# An antibody meets an acyl carrier protein

An arginine sits just after a proline in a loop of this Burkholderiales acyl carrier protein, offering a positive charge beside helices rich in leucine and alanine. What should an antibody place against such a mixed surface? Every structure and binding effect discussed here comes from computation, and none has been measured.

The target: MTTTTLAGIRQAVIDSVQAIAPEADFAALDPRRPFREELDLDSFDFLNVLIELHARLGVEIPEADYARVGTLEALLAYLAARLDARSGP

The starting antibody Fv: VH: QVHLQQSGAELMKPGASVKISCKATGYNIAKHSTEWVKQRPGHGLEWLGEINPWLEYIHYNEKFKGKATFTTDTSSNTAYMQLSSLTSEDSAVYYCSRSALDIGMDYWGQGTSVTVSS VL: DIVMTQATPSIPVTPGESVSISCRSNKSLLDSNGNTLLYWFLQRPGQSPRLLIFRASNRFSGVPDRFSGSGSGTAFTLRISRVEAADVGIYFCLQSVERPATFGAGTKLELK

This is the structural model for those sequences.
């Protein structure tokens, strides 16, 4: 069974971003603003964050969805939806 | 149906504190931001801030930091705002609103009138 | 803070007329994802605000198609065709591109 706790998903996102940007301060991060701007990440960094998330959560985010996952709030909502669907009927 | 029910009107003395409740039905308050808005005649609408239990995120408008405190009780599906050290400038109608991803403040409570006696 | 300006405090209308309400910001409301974070609300007398338009031009569920939003950058318009008595109230714009979110002062639509 997939672990789909909201806290677990949030922690996986934090860990994935910090793997790319170790000094990221999530307490100061505005979850509704693009986290690339908040964390000064370039497009390669963004892609690497998504790769880290795939490794941790098993969710691949297709390029068509990149515009939908640019904020912490949107990314968490997207992942929760994808993981709920994988937990079964 | 999504609905936000706020607690009733309050008549308060200066220096007191008041706690306004915002009970949600039709959705899980733990999974959404709840935003708070103040309305006074002549001052329009002022955004007080937001709380999101899942994001473990609270943001206060700097003008109201120390005045307003946001909490949630997920077991009762209720958000709260406490106003401290009340003055006549705190006399207003206060709204809670659900914030929906990509849409914004889509459903609002009916408002809670707070009147601080002079 | 971003300042939102609604230059016209009141617009008298006759039912059936079309009207435009303007809102300007002192800073672009376009975020890095290409979204324009501008919102329109109606507050009828004695009621809470009600969302009409989100992200500059998208009508919220249940809002009649005679309401339309347009604009980009720093200048925005809410257009109401064939105004009805139920449209009377105060119209507010809101930006949420930066915290604190800020509202315009409102434009009151009232019957002649």
């Amino acid at each position: 069974m997939t672990t789909t706790t909201l806290a677990g998903i949030r922690q996986a996102v934090i860990d994935s971003v910090q793997a790319i940007a170790p000094e990221a301060d999530f307490a100061a991060l505005d979850p509704r603003r693009p986290f690339r701007e908040e964390l000064d990440l370039d497009s390669f960094d963004f892609l690497n964050v998504l790769i880290e998330l795939h490794a941790r959560l098993g969710v691949e985010i297709p390029e068509a969805d990149y515009a939908r996952v640019g904020t912490l709030e949107a990314l968490l909502a997207y992942l929760a939806a994808r993981l709920d669907a994988r937990s079964g009927p | 149906q999504v609905h936000l029910q706020q607690s009733g009107a309050e008549l308060m003395k200066p220096g007191a504190s008041v706690k306004i409740s915002c009970k949600a039905t039709g959705y899980n308050i733990a999974k959404h931001s709840t935003e708070w808005v103040k309305q006074r005649p002549g001052h329009g609408l002022e955004w007080l801030g937001e709380i999101n239990p899942w994001l473990e995120y609270i943001h206060y408008n700097e003008k109201f930091k120390g005045k307003a405190t946001f909490t949630t009780d997920t077991s009762s599906n209720t958000a709260y705002m406490q106003l401290s050290s009340l003055t006549s400038e705190d006399s207003a109608v206060y709204y809670c609103s659900r914030s929906a991803l990509d849409i914004g403040m889509d459903y609002w409570g009916q408002g809670t009138s707070v009147t601080v006696s002079s | 803070d971003i300042v939102m300006t609604q230059a016209t405090p009141s617009i008298p209308v006759t039912p059936g007329e079309s009207v435009s309400i303007s809102c300007r910001s002192n800073k672009s409301l376009l975020d890095s994802n290409g979204n324009t974070l501008l919102y329109w609300f109606l507050q009828r007398p004695g009621q809470s605000p009600r969302l009409l338009i989100f992200r500059a031009s998208n009508r919220f569920s249940g809002v009649p198609d005679r309401f339309s939003g347009s604009g980009s950058g720093t200048a925005f318009t809410l257009r109401i065709s064939r105004v009805e008595a139920a449209d009377v109230g105060i119209y507010f714009c809101l930006q949420s591109v930066e915290r604190p979110a800020t509202f315009g002062a409102g434009t009151k639509l009232e019957l002649k």

Residues are numbered sequentially along each chain, not by an antibody convention. The starting design has no dependable modelled position on the target. Each variant is made from the best design so far and compared with it.

## The heavy-chain loops and their light-chain neighbours

Q: What happens with E to Q at position 56 of the heavy chain, in CDR-H2?

A: The variant is predicted to bind worse. The mutation removes a negative charge while keeping nearly the same shape. Neither version docks reliably, so no particular contact can be blamed.

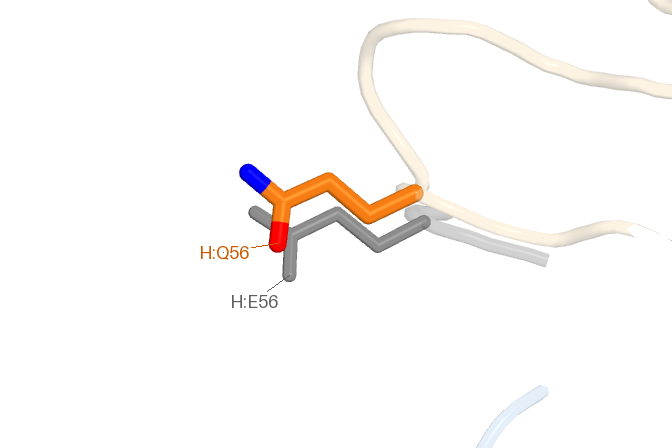
Heavy-chain E to Q at position 56, with the old side chain gray and the new one orange; target residues, blue in these close-ups, are too distant to appear here. Each close-up shows one of several predicted models, with close polar atoms joined by dashes; some don't hold up in repeat predictions, and the text doesn't count them.

Q: Suppose that mutation comes with two more in the heavy chain, E to W at position 35 and S to E at position 99?

A: Predicted binding is again worse. CDR-H1 trades an acid for a bulky ring, and CDR-H3 gains an acid. The docking remains uncertain, and the three effects cannot be separated.

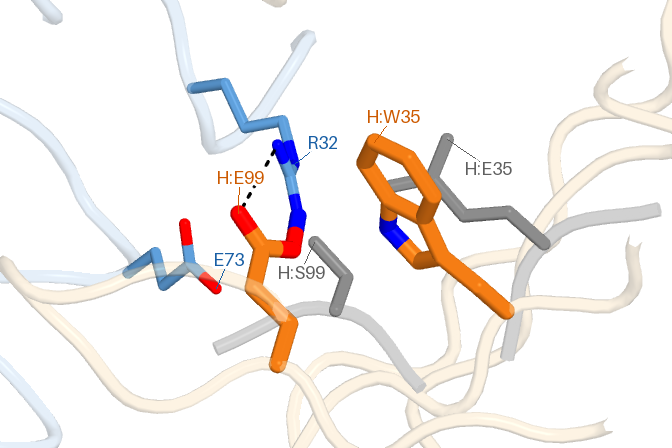
Heavy-chain S to E at position 99 and E to W at position 35, with target R32 and E73.

Q: What about W to T at position 54 of the heavy chain?

A: This one is expected to bind worse. Threonine offers much less nonpolar surface than tryptophan, which may matter in CDR-H2, though there is no trustworthy pose to confirm it.

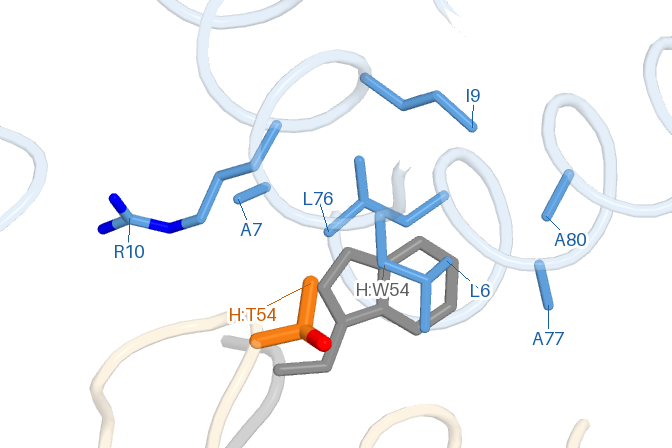
Heavy-chain W to T at position 54, with target residues including L6, I9, L76 and A80.

Q: How does the light chain take R to M at position 99, in CDR-L3?

A: The prediction is for worse binding. Methionine keeps a long, flexible side chain but gives up the positive charge. With both complexes unsettled, the cause stays open.

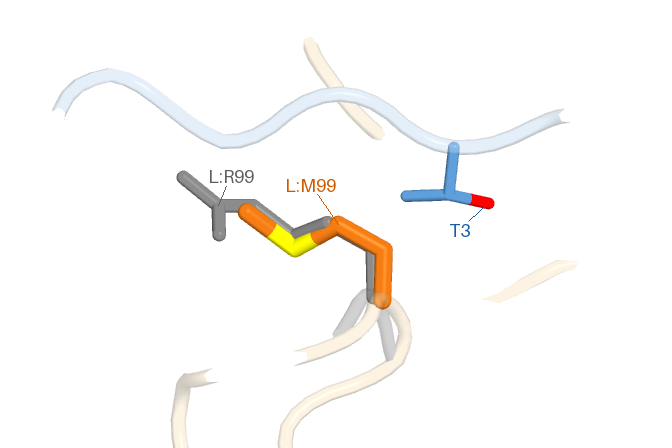
Light-chain R to M at position 99, with target T3.

Q: Back in CDR-H2, what does Y to W at position 57 of the heavy chain do?

A: It is predicted to bind worse. The ring system grows and the hydroxyl goes, but the antibody still finds no definite seat on the target.

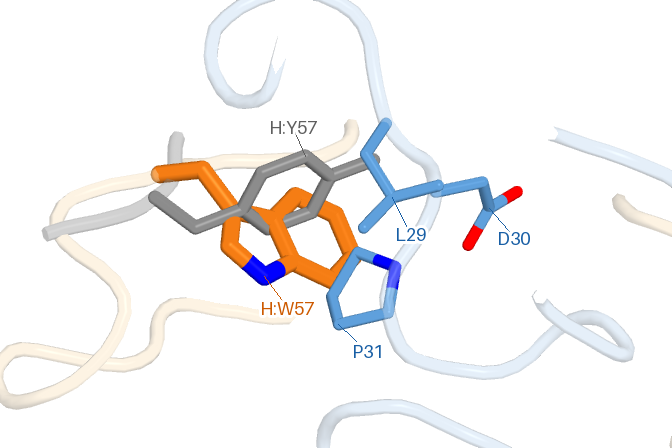
Heavy-chain Y to W at position 57, with target L29, D30 and P31.

Q: And if that tryptophan is joined by H to Y at position 32 of the heavy chain and N to L at position 33 of the light chain?

A: Together they give worse predicted binding. Making CDR-H1 and CDR-L1 greasier as well yields no reliable interface, and no single mutation can be held responsible.

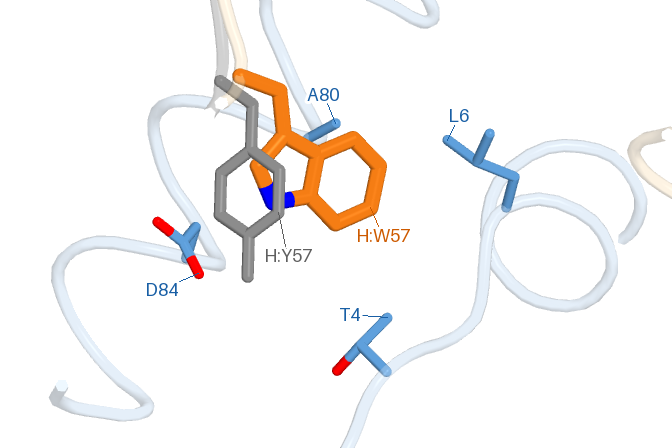
Heavy-chain Y to W at position 57, with target T4, L6, A80 and D84.

Q: What of Y to F at position 57 of the heavy chain, on its own?

A: Worse binding is predicted here too. Only the hydroxyl is removed. Both replacements for this tyrosine lack that group, but the uncertain poses cannot show whether it matters.

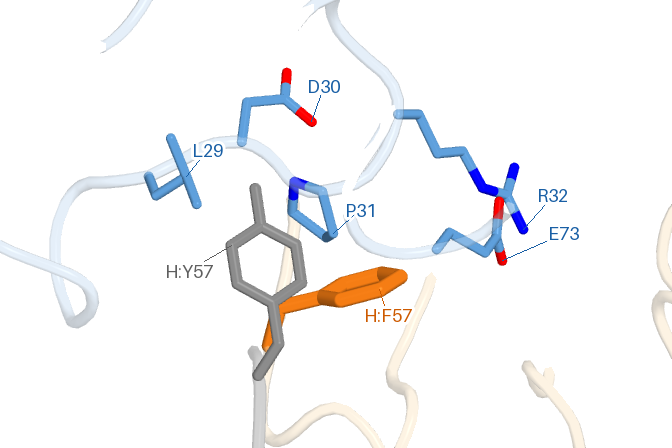
Heavy-chain Y to F at position 57, with target residues including D30, P31 and R32.

## CDR-L1 and the target's loop

Q: What follows from S to H at position 32 of the light chain?

A: This variant is predicted to bind better, and becomes the best design so far. The model now settles on a pose, with light-chain H32 resting against target P34. A flat imidazole can cover a proline ring in a way that little serine cannot, which may help fix the antibody's position.

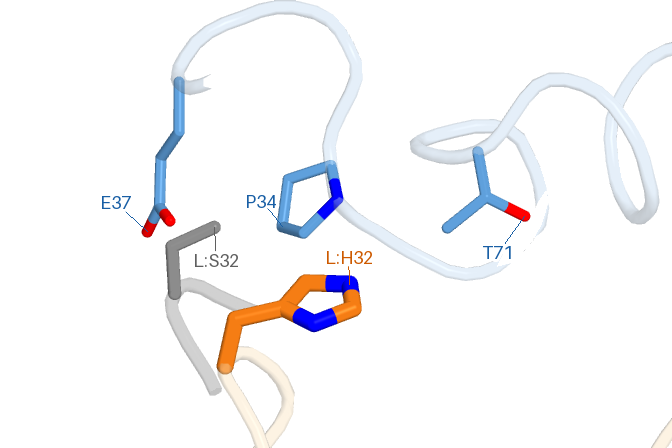
Light-chain S to H at position 32, with target P34, E37 and T71.

## Charges around target R32

Q: With that histidine in place, what does E to Q at position 35 of the heavy chain do?

A: Predicted binding becomes far worse. Heavy-chain E35, in CDR-H1, forms a salt bridge with target R32, and with glutamine the pose is no longer dependable. An amide can form hydrogen bonds but cannot balance a charge, so this design probably relies on the acid.

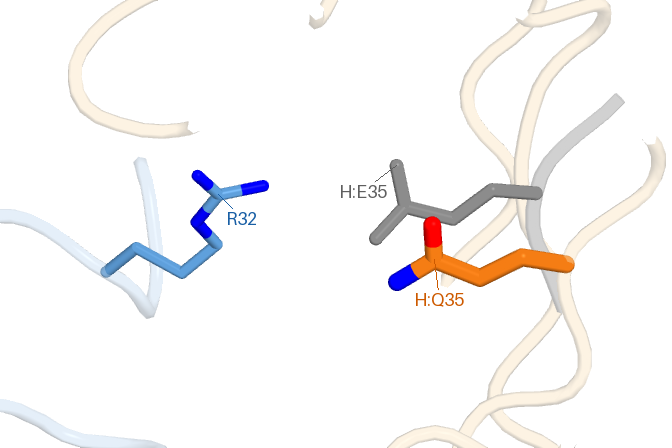
Heavy-chain E to Q at position 35, with target R32.

Q: Nearby in CDR-H1, how does S to R at position 33 of the heavy chain fare?

A: It is predicted to bind better and is carried forward. The serine only grazes target R32. The arginine lies against target R32 and E73 and forms a salt bridge with E73, which plausibly outweighs having two positive charges close together.

The surroundings shift too. Heavy-chain L55 gains packing on target L76 but loses its backbone hydrogen bond to target R10, and heavy-chain W54 stops packing on R10. Even the bridge from heavy-chain E35 to target R32 disappears, so a contact that seems vital in one design can be dispensable in the next.

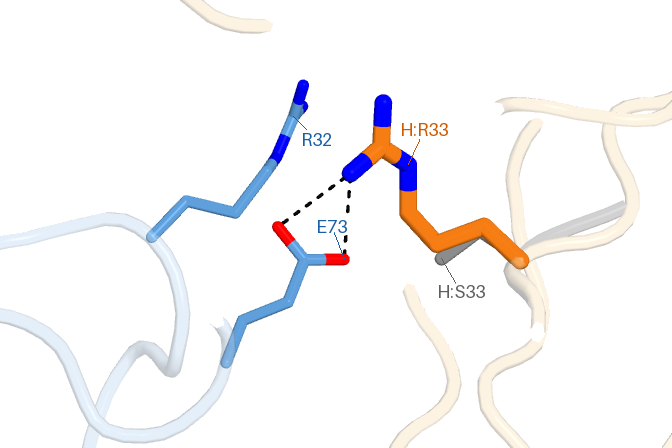
Heavy-chain S to R at position 33, with target R32 and E73.

Q: What comes of E to D at position 98 of the light chain, in CDR-L3?

A: Predicted binding is essentially unchanged, and the mutation is set aside. The glutamate has no lasting contact, whereas the shorter aspartate forms a salt bridge with the target's R33. Pairing charges means giving up favorable contacts with water, which may be why a new bridge brings no clear gain.

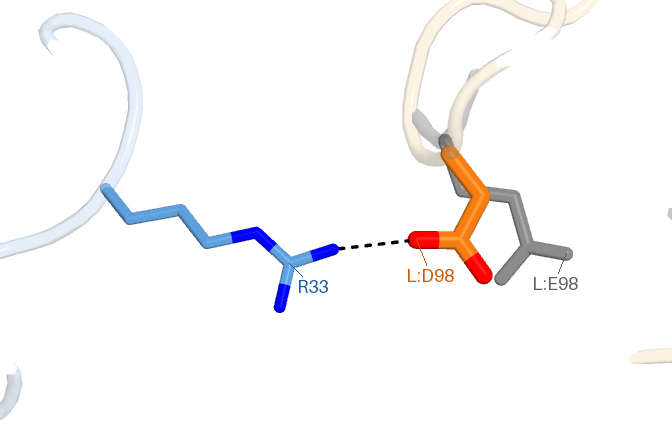
Light-chain E to D at position 98, with target R33.

Q: What if the heavy chain takes R to N at position 33?

A: The variant is expected to bind far worse. Asparagine merely brushes target R32, and the bridge to target E73 is gone, as is the packing of heavy-chain L55 on target L76. New contacts, from heavy-chain W54 to target R10 and light-chain R99 to target R32, do not compensate. The position seems to need reach and positive charge.

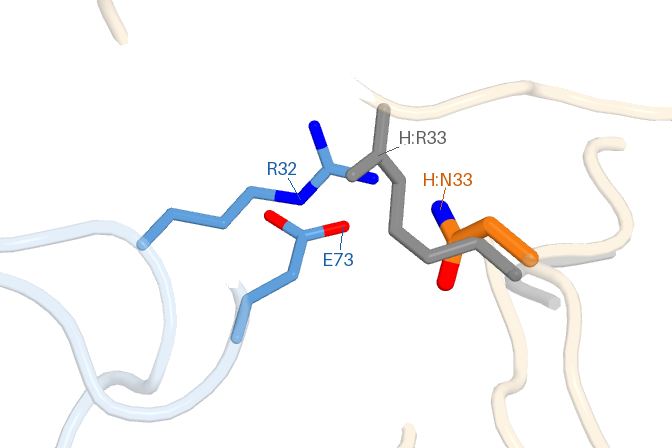
Heavy-chain R to N at position 33, with target R32 and E73.

## The helical face and its borders

Q: What happens when W to F at position 54 and Y to W at position 57 of the heavy chain are combined with E to D at position 98 of the light chain?

A: The combination is predicted to bind better, and all three mutations enter the best design so far. Heavy-chain F54 covers the same nonpolar patch as the tryptophan, target L6, I9, L76 and A80, without its hydrogen bonds to the L6 backbone and to R10. Heavy-chain L55 regains its backbone hydrogen bond to target R10. Heavy-chain W57 spans target D30 and P31, where tyrosine meets only P31.

Light-chain D98, like the glutamate before it, holds no steady contact here, and heavy-chain R33 stops packing on target E73 while keeping the salt bridge. A better fit of the two rings is plausible, but neither can be credited alone. Recall that heavy-chain W57 by itself lowers predicted binding in the starting design.

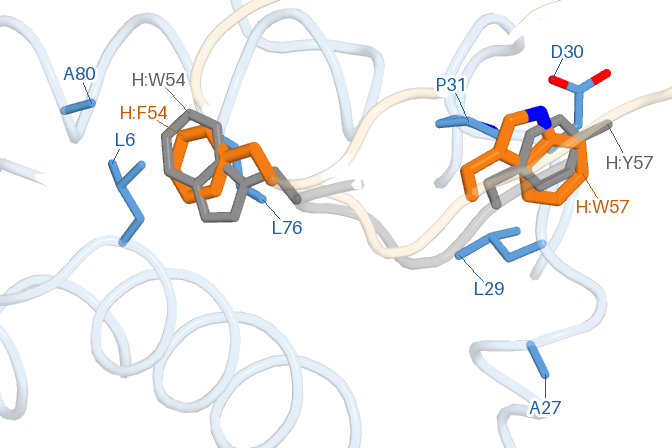
Heavy-chain W to F at position 54 and Y to W at position 57, with target residues including L6, D30, P31, L76 and A80.

Q: In this setting, what does R to S at position 33 of the heavy chain do?

A: Restoring the serine makes predicted binding far worse. The arginine packs on target R32 and pairs with target E73, and without it the docking turns uncertain. As with asparagine, a short neutral side chain appears unable to do that job.

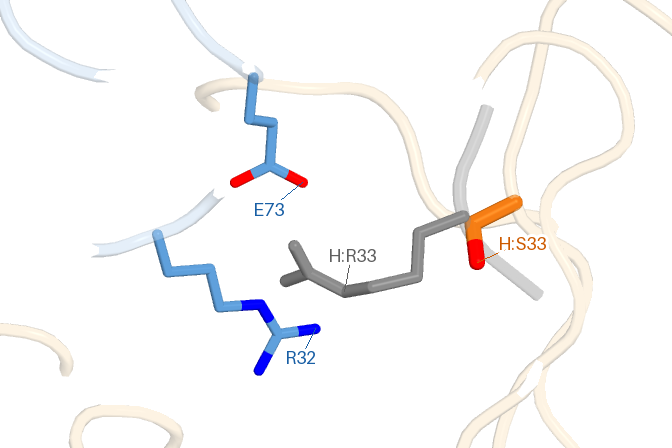
Heavy-chain R to S at position 33, with target R32 and E73.

Q: How about L to Y at position 55 of the heavy chain?

A: Far worse binding is predicted. The leucine nestles among target P31, L72, E73 and L76, with a backbone hydrogen bond to target R10. Tyrosine leaves no reliable pose, perhaps because its long, rigid ring and hydroxyl fit poorly where leucine sits.

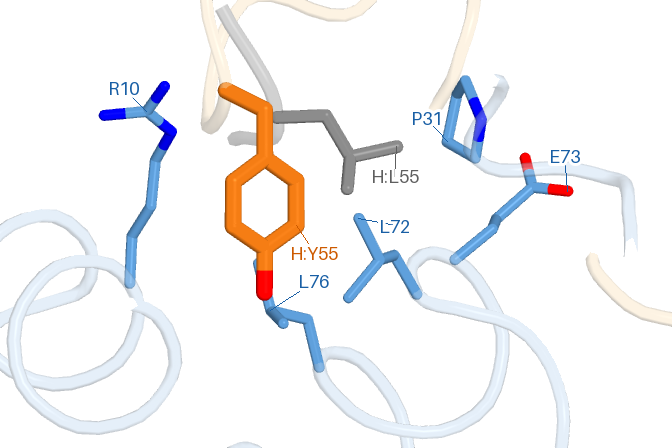
Heavy-chain L to Y at position 55, with target R10, P31, L72, E73 and L76.

Q: And next door, F to E at position 54 of the heavy chain?

A: This is also predicted to bind far worse. The ring's contacts with target L6, I9, L76 and A80 give way to an unsettled complex. Those side chains offer a carboxylate no partner, so the patch likely wants a large nonpolar group, which also fits the earlier threonine result.

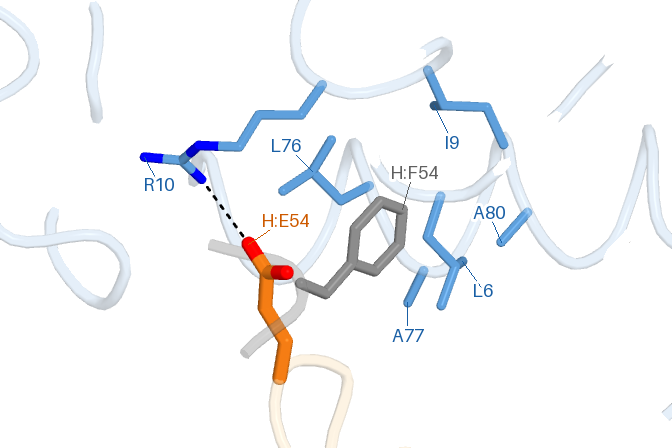
Heavy-chain F to E at position 54, with target residues including L6, I9, L76 and A80.

Q: Over in CDR-L1, what does N to L at position 33 of the light chain do alone?

A: Expected binding is far worse. The asparagine makes only glancing contact with target A67, yet leucine leaves the pose in doubt. So small a contact does not explain the drop; the asparagine may help shape the loop carrying light-chain H32.

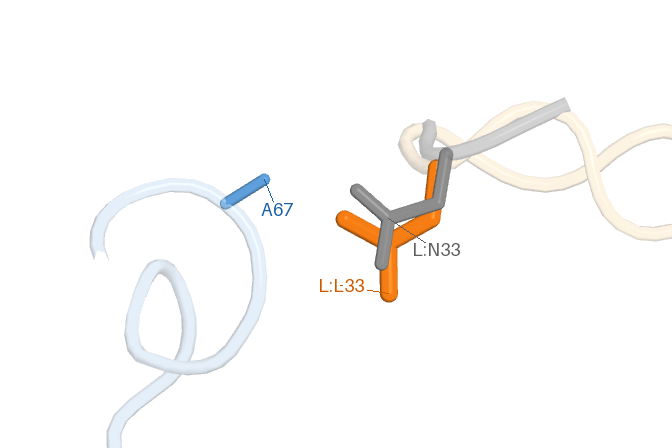
Light-chain N to L at position 33, with target A67.

Q: What if that leucine comes with H to S at position 32 of the light chain and L to T at position 55 of the heavy chain?

A: The trio is predicted to bind far worse, and has no dependable pose. It removes both the histidine on target P34 and the leucine among target P31, L72, E73 and L76. Since light-chain L33 causes a large predicted drop alone, the cost of the other two mutations is unknown.

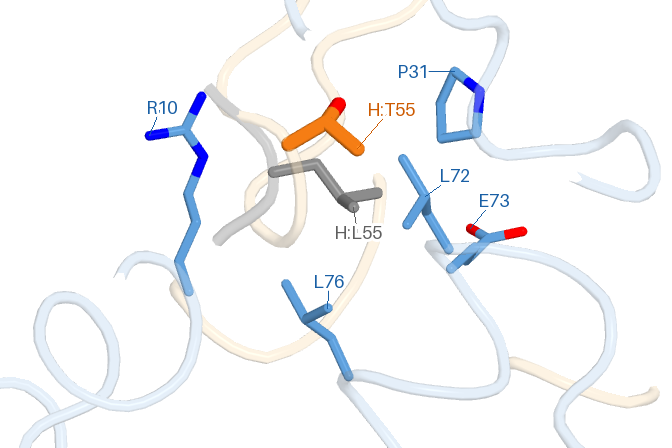
Heavy-chain L to T at position 55, with target R10, P31, L72, E73 and L76.

## The whole interface

The best design overall carries S to R at position 33, W to F at position 54 and Y to W at position 57 in the heavy chain, plus S to H at position 32 and E to D at position 98 in the light chain. It is predicted to bind far better than the start, with a confidently modelled interface.

Its sequence: VH: QVHLQQSGAELMKPGASVKISCKATGYNIAKHRTEWVKQRPGHGLEWLGEINPFLEWIHYNEKFKGKATFTTDTSSNTAYMQLSSLTSEDSAVYYCSRSALDIGMDYWGQGTSVTVSS VL: DIVMTQATPSIPVTPGESVSISCRSNKSLLDHNGNTLLYWFLQRPGQSPRLLIFRASNRFSGVPDRFSGSGSGTAFTLRISRVEAADVGIYFCLQSVDRPATFGAGTKLELK

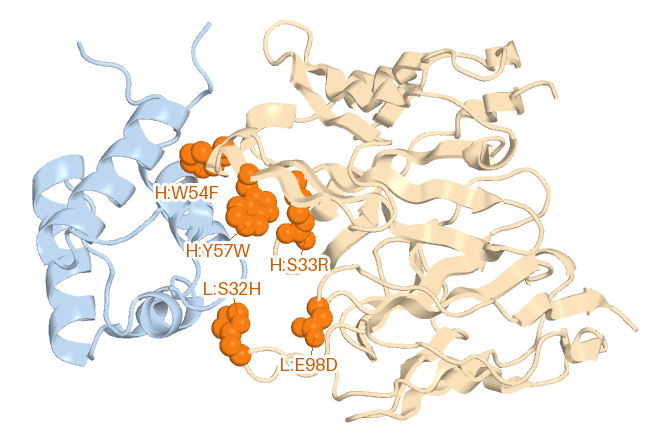
The final complex, with the target pale blue, the antibody pale orange and the side chains that differ from the start as orange spheres.

What does this target want? The predictions favor a nonpolar core from CDR-H2: an aromatic at heavy-chain position 54 over target L6, I9, L76 and A80, and leucine at 55 against target P31, L72, E73 and L76. Around it, heavy-chain W57 covers target D30 and P31, heavy-chain L101 meets target E73 and A74, and heavy-chain K31 lies on target L6 and hydrogen bonds to the A85 backbone. Light-chain position 32 favors a histidine ring on target P34.

The predictions also favor matched charges, most clearly heavy-chain R33 reaching target E73. In the final model, heavy-chain E50 pairs with target R32, heavy-chain E56 with target R10, and light-chain R99 with target D30. They disfavor short neutral side chains at heavy-chain position 33, small or acidic ones at 54, tyrosine at 55, and leucine at light-chain position 33. Neutralizing heavy-chain E35 is costly in the predictions where it pairs with target R32.